Side-chain choices in a nanobody against a Fibrobacter DUF3791 protein

A surface that mixes oily side chains with charges and exposed backbone poses a chemical problem: a binder must cover the nonpolar parts without leaving polar groups stripped of water and unpaired. Our target, a DUF3791 domain-containing protein from Fibrobacter, presents such a surface across helices and loops. All structures here are computed, and every verdict on binding comes from prediction rather than measurement.

Target sequence: MTSKQDFLVEGIVNDLALWLMQERSLSLHDSLSVIYNSQTFEKLQNPGTGLYSESSAYNYDLLISEIRNGKLVQDDF

Starting nanobody sequence: QLQLVESGGGLVQAGGSMRLSCAASRNIRTYLMGWHRQAPGKQRELVAKIYFLIIDYADSVKGRFTISRDNTKNTVYLQMNSLKVEDTAVYYCAALKLGVQDQYWGQGTQVTVSS

This is the structural model for those sequences.
């Protein structure tokens, strides 16, 4: 992962955390735990998936779907 | 390995209440915890799940059942109110570690609702 890719990933994680805090009433600490324990984050950190170049909204939809379904289902990578 | 043991099942009259417990062998804070049920001759179905403050219910139990957990006791609860005969099933506790997709299941506890 390059420093440019790391910057994009950090920006997405920050947005996901803020949305979890705002929409699901989680603390920052719990929001980060949700993100870091997800398959969405695992894929986001993998440069081969290209998720770092997708919108934060796209990644948030993946995360919420993953939590709802218990797994990443029907990935578009 | 995570072990799950359900308790609190039994016989109850329709309209009654019952609370199920699921004791975990280790800390469950970061697991997606759920209750599933299987009635005779039917497929197992999700009843409720909890992940931090994110809670979801099957439509058939919304407003009647409440899932909660106590991380200090490594225990998840299912409070079942206004019970109906169709709630009769074996209730299973389940845990999922999302990242690695490890799943763990209890042996189940029978709930029987008589009319």

Numbering is sequential along each chain and follows no antibody scheme. At the start, the binder's CDR2 lies against target residues including Leu26, Val34 and Ile67, while CDR3 meets Asn37 and Gly70. In CDR1, binder Arg29 forms a salt bridge with target Asp30. Each mutant makes one swap in the current lead, the best binder so far, and is compared with it.

We begin with L32Q in CDR1, where leucine only grazes target Ile67 and Gly70. After this swap, the binder shows a predicted gain in affinity, and the mutant becomes the current lead. Gln32 hydrogen-bonds to the backbone of target Ile67, so the amide probably helps by giving a polar group a partner, which leucine cannot do.

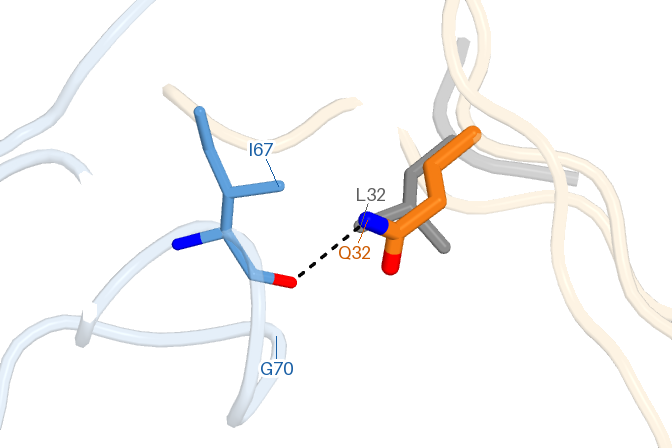
L32Q beside target Ile67 and Gly70, with the old side chain gray, the new one orange and target residues blue. Each close-up shows one of several predicted models, with close polar atoms joined by dashes; the text goes by what most predictions agree on, which may be fewer bonds.

Y51V replaces a CDR2 tyrosine that rests against target Val34 and Ile67. Carrying it, the binder is predicted to be severely impaired. No reliable bound arrangement emerges, perhaps because valine is too short to span those two nonpolar side chains.

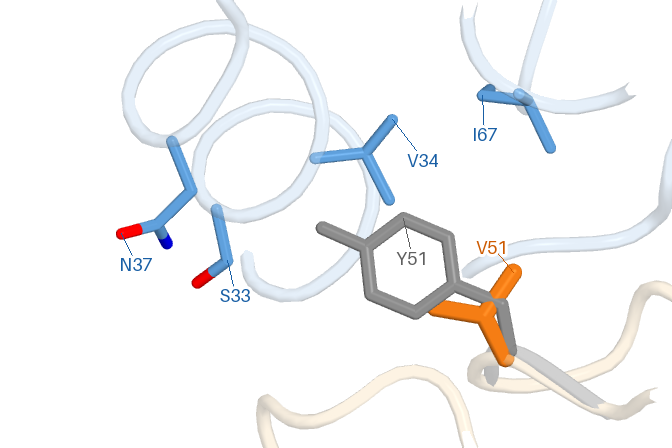
Y51V overlaid on the lead's pose, with target Ser33, Val34, Asn37 and Ile67.

Next door, F52R changes a phenylalanine nestled among target Leu26, Asp30, Ser33 and Val34. It yields a binder expected to grip far less firmly, with no dependable pose. Although Asp30 offers an opposite charge, arginine likely makes a poor replacement for a ring lying on leucine and valine.

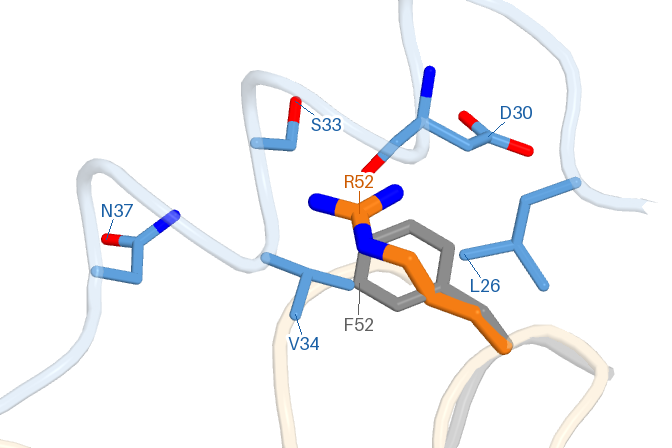
F52R overlaid on the lead's pose, near target Leu26, Asp30, Ser33 and Val34.

F52M offers methionine to the same patch. The predicted effect on binding is strongly unfavorable, and the binder's placement is uncertain. Since methionine is also nonpolar, the shape and rigidity of the ring appear to matter too.

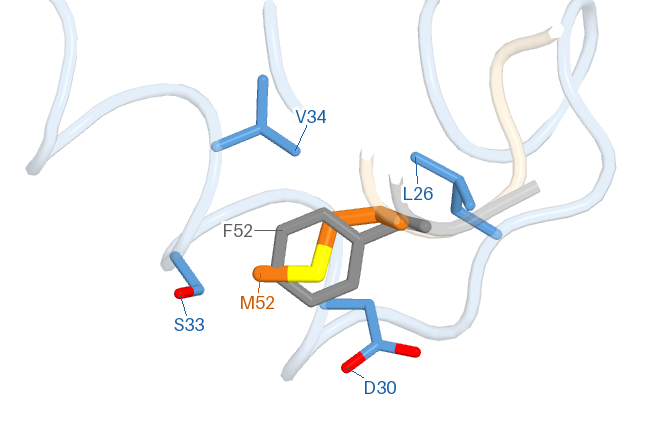
F52M among target Leu26, Asp30, Ser33 and Val34.

In CDR3, L98H replaces a leucine that leans on target Gly70. After the swap, computed affinity falls far below that of the current lead. There is no trustworthy pose to inspect, but a flat, polar imidazole may cover this spot less well than leucine.

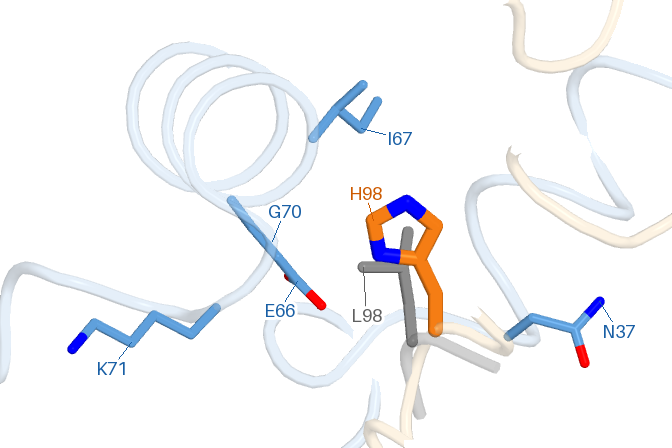
L98H near target Glu66, Ile67 and Gly70.

Y51W enlarges the aromatic side chain that contacts target Val34 and Ile67. With tryptophan, modelled binding is greatly impaired and no convincing complex forms. Taken with the valine mutant, this suggests a space suited to tyrosine's size and shape.

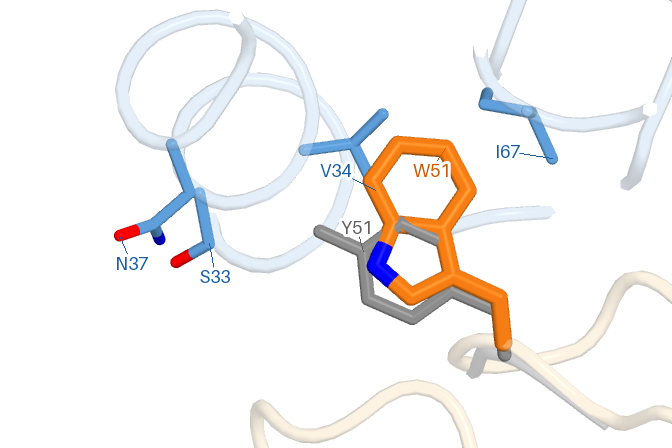
Y51W superimposed on the lead's pose, with target Ser33, Val34, Asn37 and Ile67.

F52K puts lysine in place of the ring that touches target Leu26, Asp30, Ser33 and Val34. The resulting binder is predicted to hold the target much more loosely. Its position is unresolved, and the likely costs are losing the ring and pulling a charge out of water.

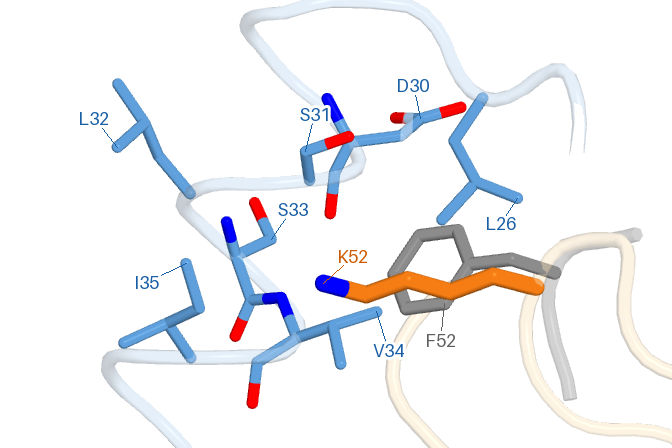
F52K superimposed on the lead's pose, near target Leu26, Asp30, Ser33 and Val34.

Q32Y exchanges the glutamine that bonds to the backbone of target Ile67. Its computed effect is heavily unfavorable, and no clear binding mode appears. Tyrosine can donate a hydrogen bond too, but its bulky ring probably cannot put the donor where glutamine does.

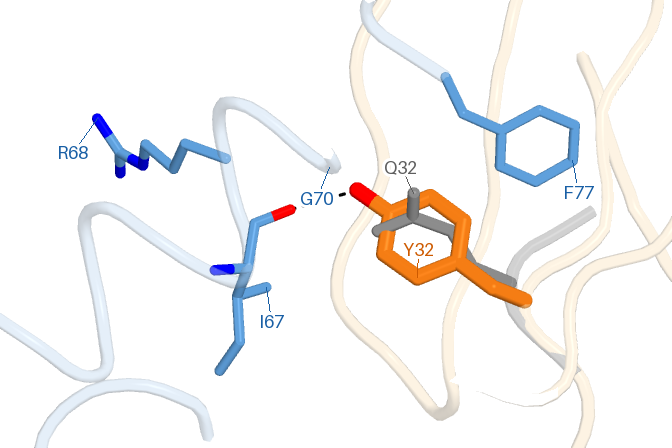
Q32Y near target Ile67, Arg68 and Gly70.

G99Y adds a side chain to a CDR3 glycine whose backbone hydrogen-bonds to the backbone of target Asn37. After this swap, the binder shows a large predicted loss in affinity. It cannot be placed with confidence, possibly because a rigid ring crowds the approach of the two backbones.

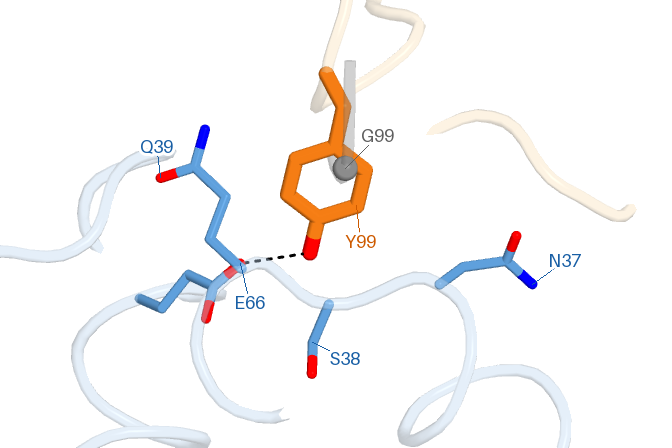
G99Y beside target Asn37, Ser38, Gln39 and Glu66.

L96V shortens another CDR3 leucine that sits against target Gly70. Carrying valine, the binder is expected to be badly impaired, and its pose is in doubt. Glycine has no side chain to meet a partner halfway, so leucine's reach may be needed.

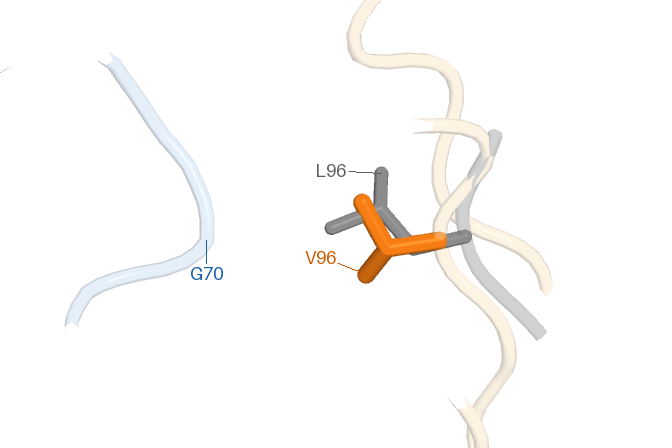
L96V beside target Gly70.

G99K returns to the glycine paired with the backbone of target Asn37. It yields a binder predicted to grip far more firmly, so the current lead now carries L32Q+G99K. Lys99 keeps the backbone hydrogen bond and also packs against Asn37. A slender, flexible chain plausibly adds contact where tyrosine's ring does not fit.

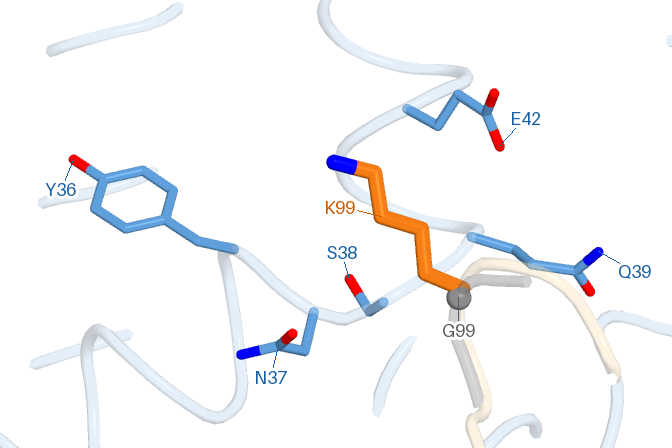
G99K with target Tyr36, Asn37, Ser38, Gln39 and Glu42.

F52R is now made in this lead, again removing the ring from target Leu26, Asp30, Ser33 and Val34. The predicted effect remains strongly unfavorable, with no credible pose. The gain in CDR3 apparently cannot make up for lost packing in CDR2.

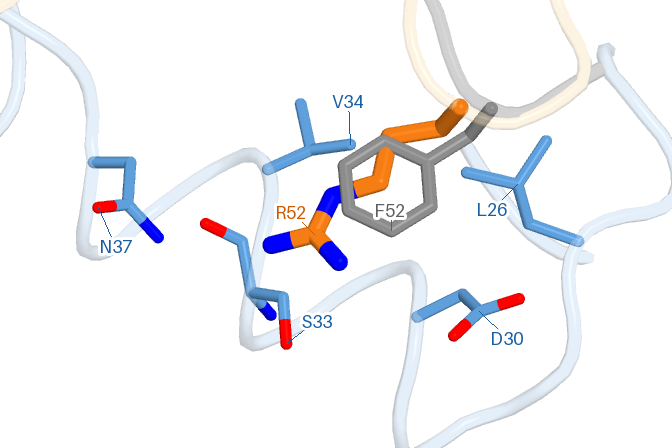
F52R laid onto the lead's pose, with target Leu26, Asp30, Ser33 and Val34.

I54T alters a CDR2 isoleucine in contact with target Arg24 and Ile67. After the swap, modelled affinity drops steeply. Thr54 hydrogen-bonds to Arg24 but gives up the packing. Elsewhere, binder Arg29 loses its hydrogen bond to target His29, and binder Lys49 no longer packs against target Arg68. The new bond seems too little to repay these losses.

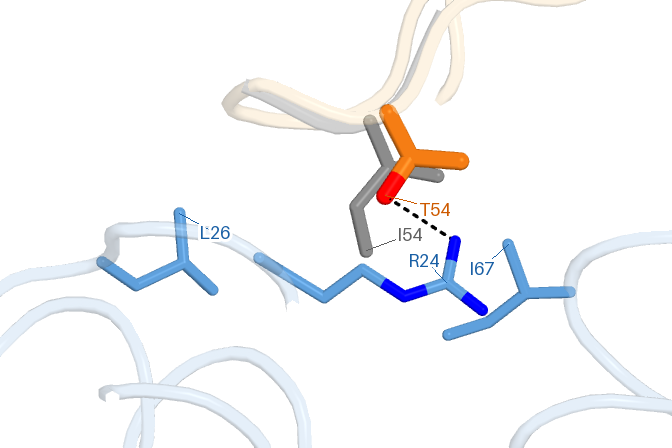
I54T among target Arg24, Leu26 and Ile67.

Q32G removes the side chain that bonds to the backbone of target Ile67. With glycine here, predicted binding is sharply impaired. Gly32 makes no lasting contact with the target, which supports the idea that glutamine's hydrogen bond is what counts at this position.

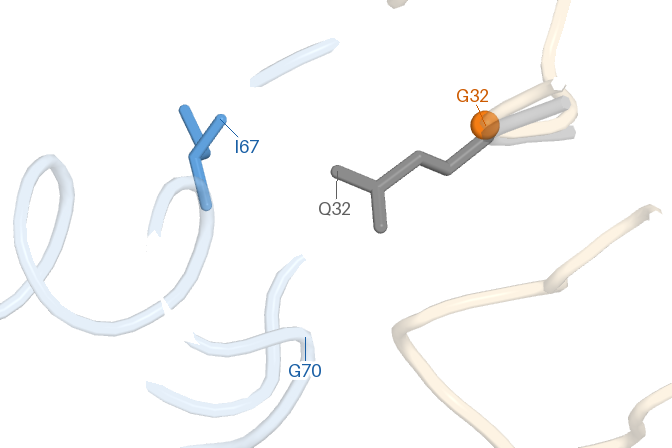
Q32G beside target Ile67 and Gly70.

L98I turns a CDR3 leucine resting on target Gly70 into its isomer. This yields a much weaker computed grip. Ile98 contacts target Glu66 instead, while binder Lys49 loses both its bond to the backbone of target Ile67 and its packing against Arg68. The isomers are similarly oily, so the position of the branch is the likely cause.

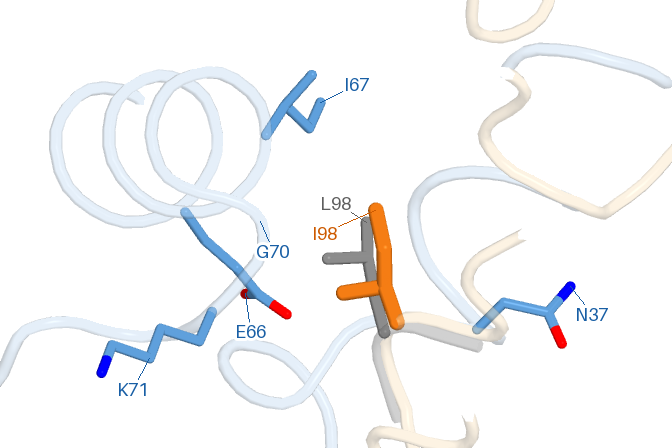
L98I near target Glu66, Ile67 and Gly70.

V100T changes a CDR3 valine that has no consistent contact with the target. The predicted effect on binding is favorable, and the swap joins the current lead. Thr100 makes no consistent contact either, so the contacts do not explain the gain.

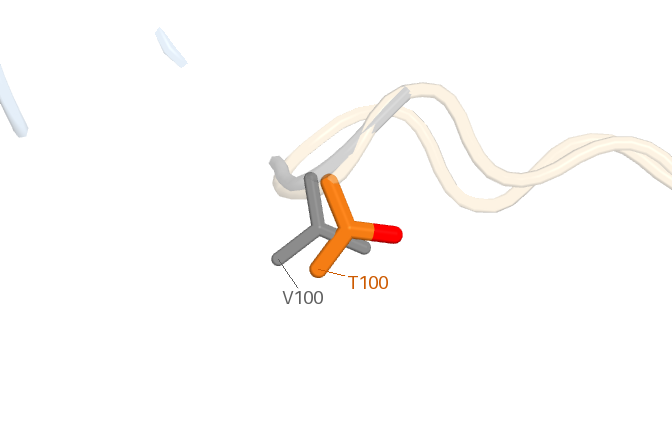
V100T, with no target residue near enough to be drawn.

L98H is made in this lead, where the leucine touches target Ile67 and Gly70. After the swap, the binder shows a large loss in predicted affinity. His98 hydrogen-bonds to and packs against target Glu66, and the pose shifts. Binder Arg29 loses its bond to target Ser33, binder Gln32 its bond to the target's Ile67 backbone, and binder Leu53 its contact with target Ser25. The new local interaction seems to come at the expense of fit in all three CDRs.

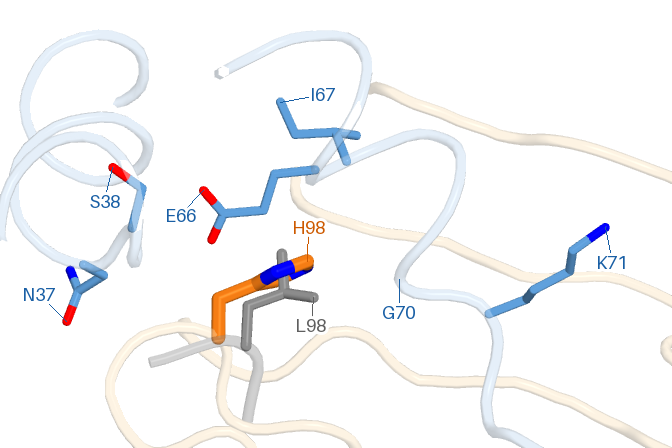
L98H with target Asn37, Glu66, Ile67 and Gly70.

The best design in the series carries L32Q+G99K+V100T. It has a confidently modelled interface and is predicted to bind far better than the starting nanobody.

Final sequence: QLQLVESGGGLVQAGGSMRLSCAASRNIRTYQMGWHRQAPGKQRELVAKIYFLIIDYADSVKGRFTISRDNTKNTVYLQMNSLKVEDTAVYYCAALKLKTQDQYWGQGTQVTVSS

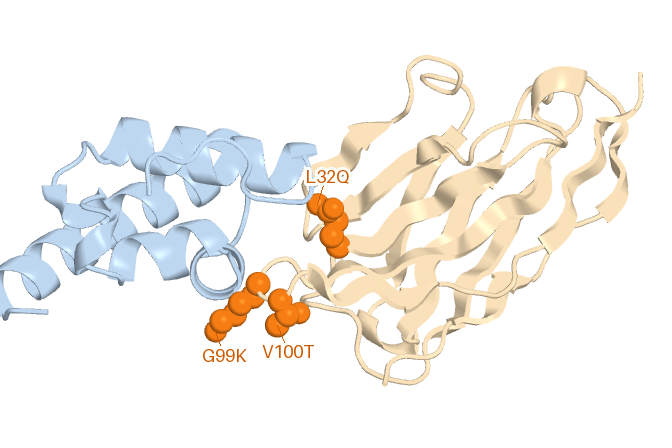
The whole final complex, with the target pale blue, the binder pale orange and side chains that differ from the start as orange spheres.

What does this target want from a binder? The predictions favor closely fitted aromatic and nonpolar side chains. In CDR2, these are Tyr51 across target Val34 and Ile67, Phe52 on the patch around target Leu26 and Val34, and Ile54 against target Arg24 and Ile67. In CDR3, they are Leu96 and Leu98 over target Gly70.

Around this packing, the predictions favor partners for the target's backbone: the amide of binder Gln32 for Ile67, and the main chain of binder Lys99 for Asn37, with lysine's flexible side chain preferred to glycine or tyrosine. Threonine is favored over valine at binder position 100, for reasons unknown. Binder Arg29, Lys49, Leu53 and Gln101 also contact the target, though no swap tests them. The changes to avoid, by these predictions, are resizing or rebranching the packing residues, trading them for a charge or a hydrogen bond, and placing a bulky ring at binder position 32 or 99.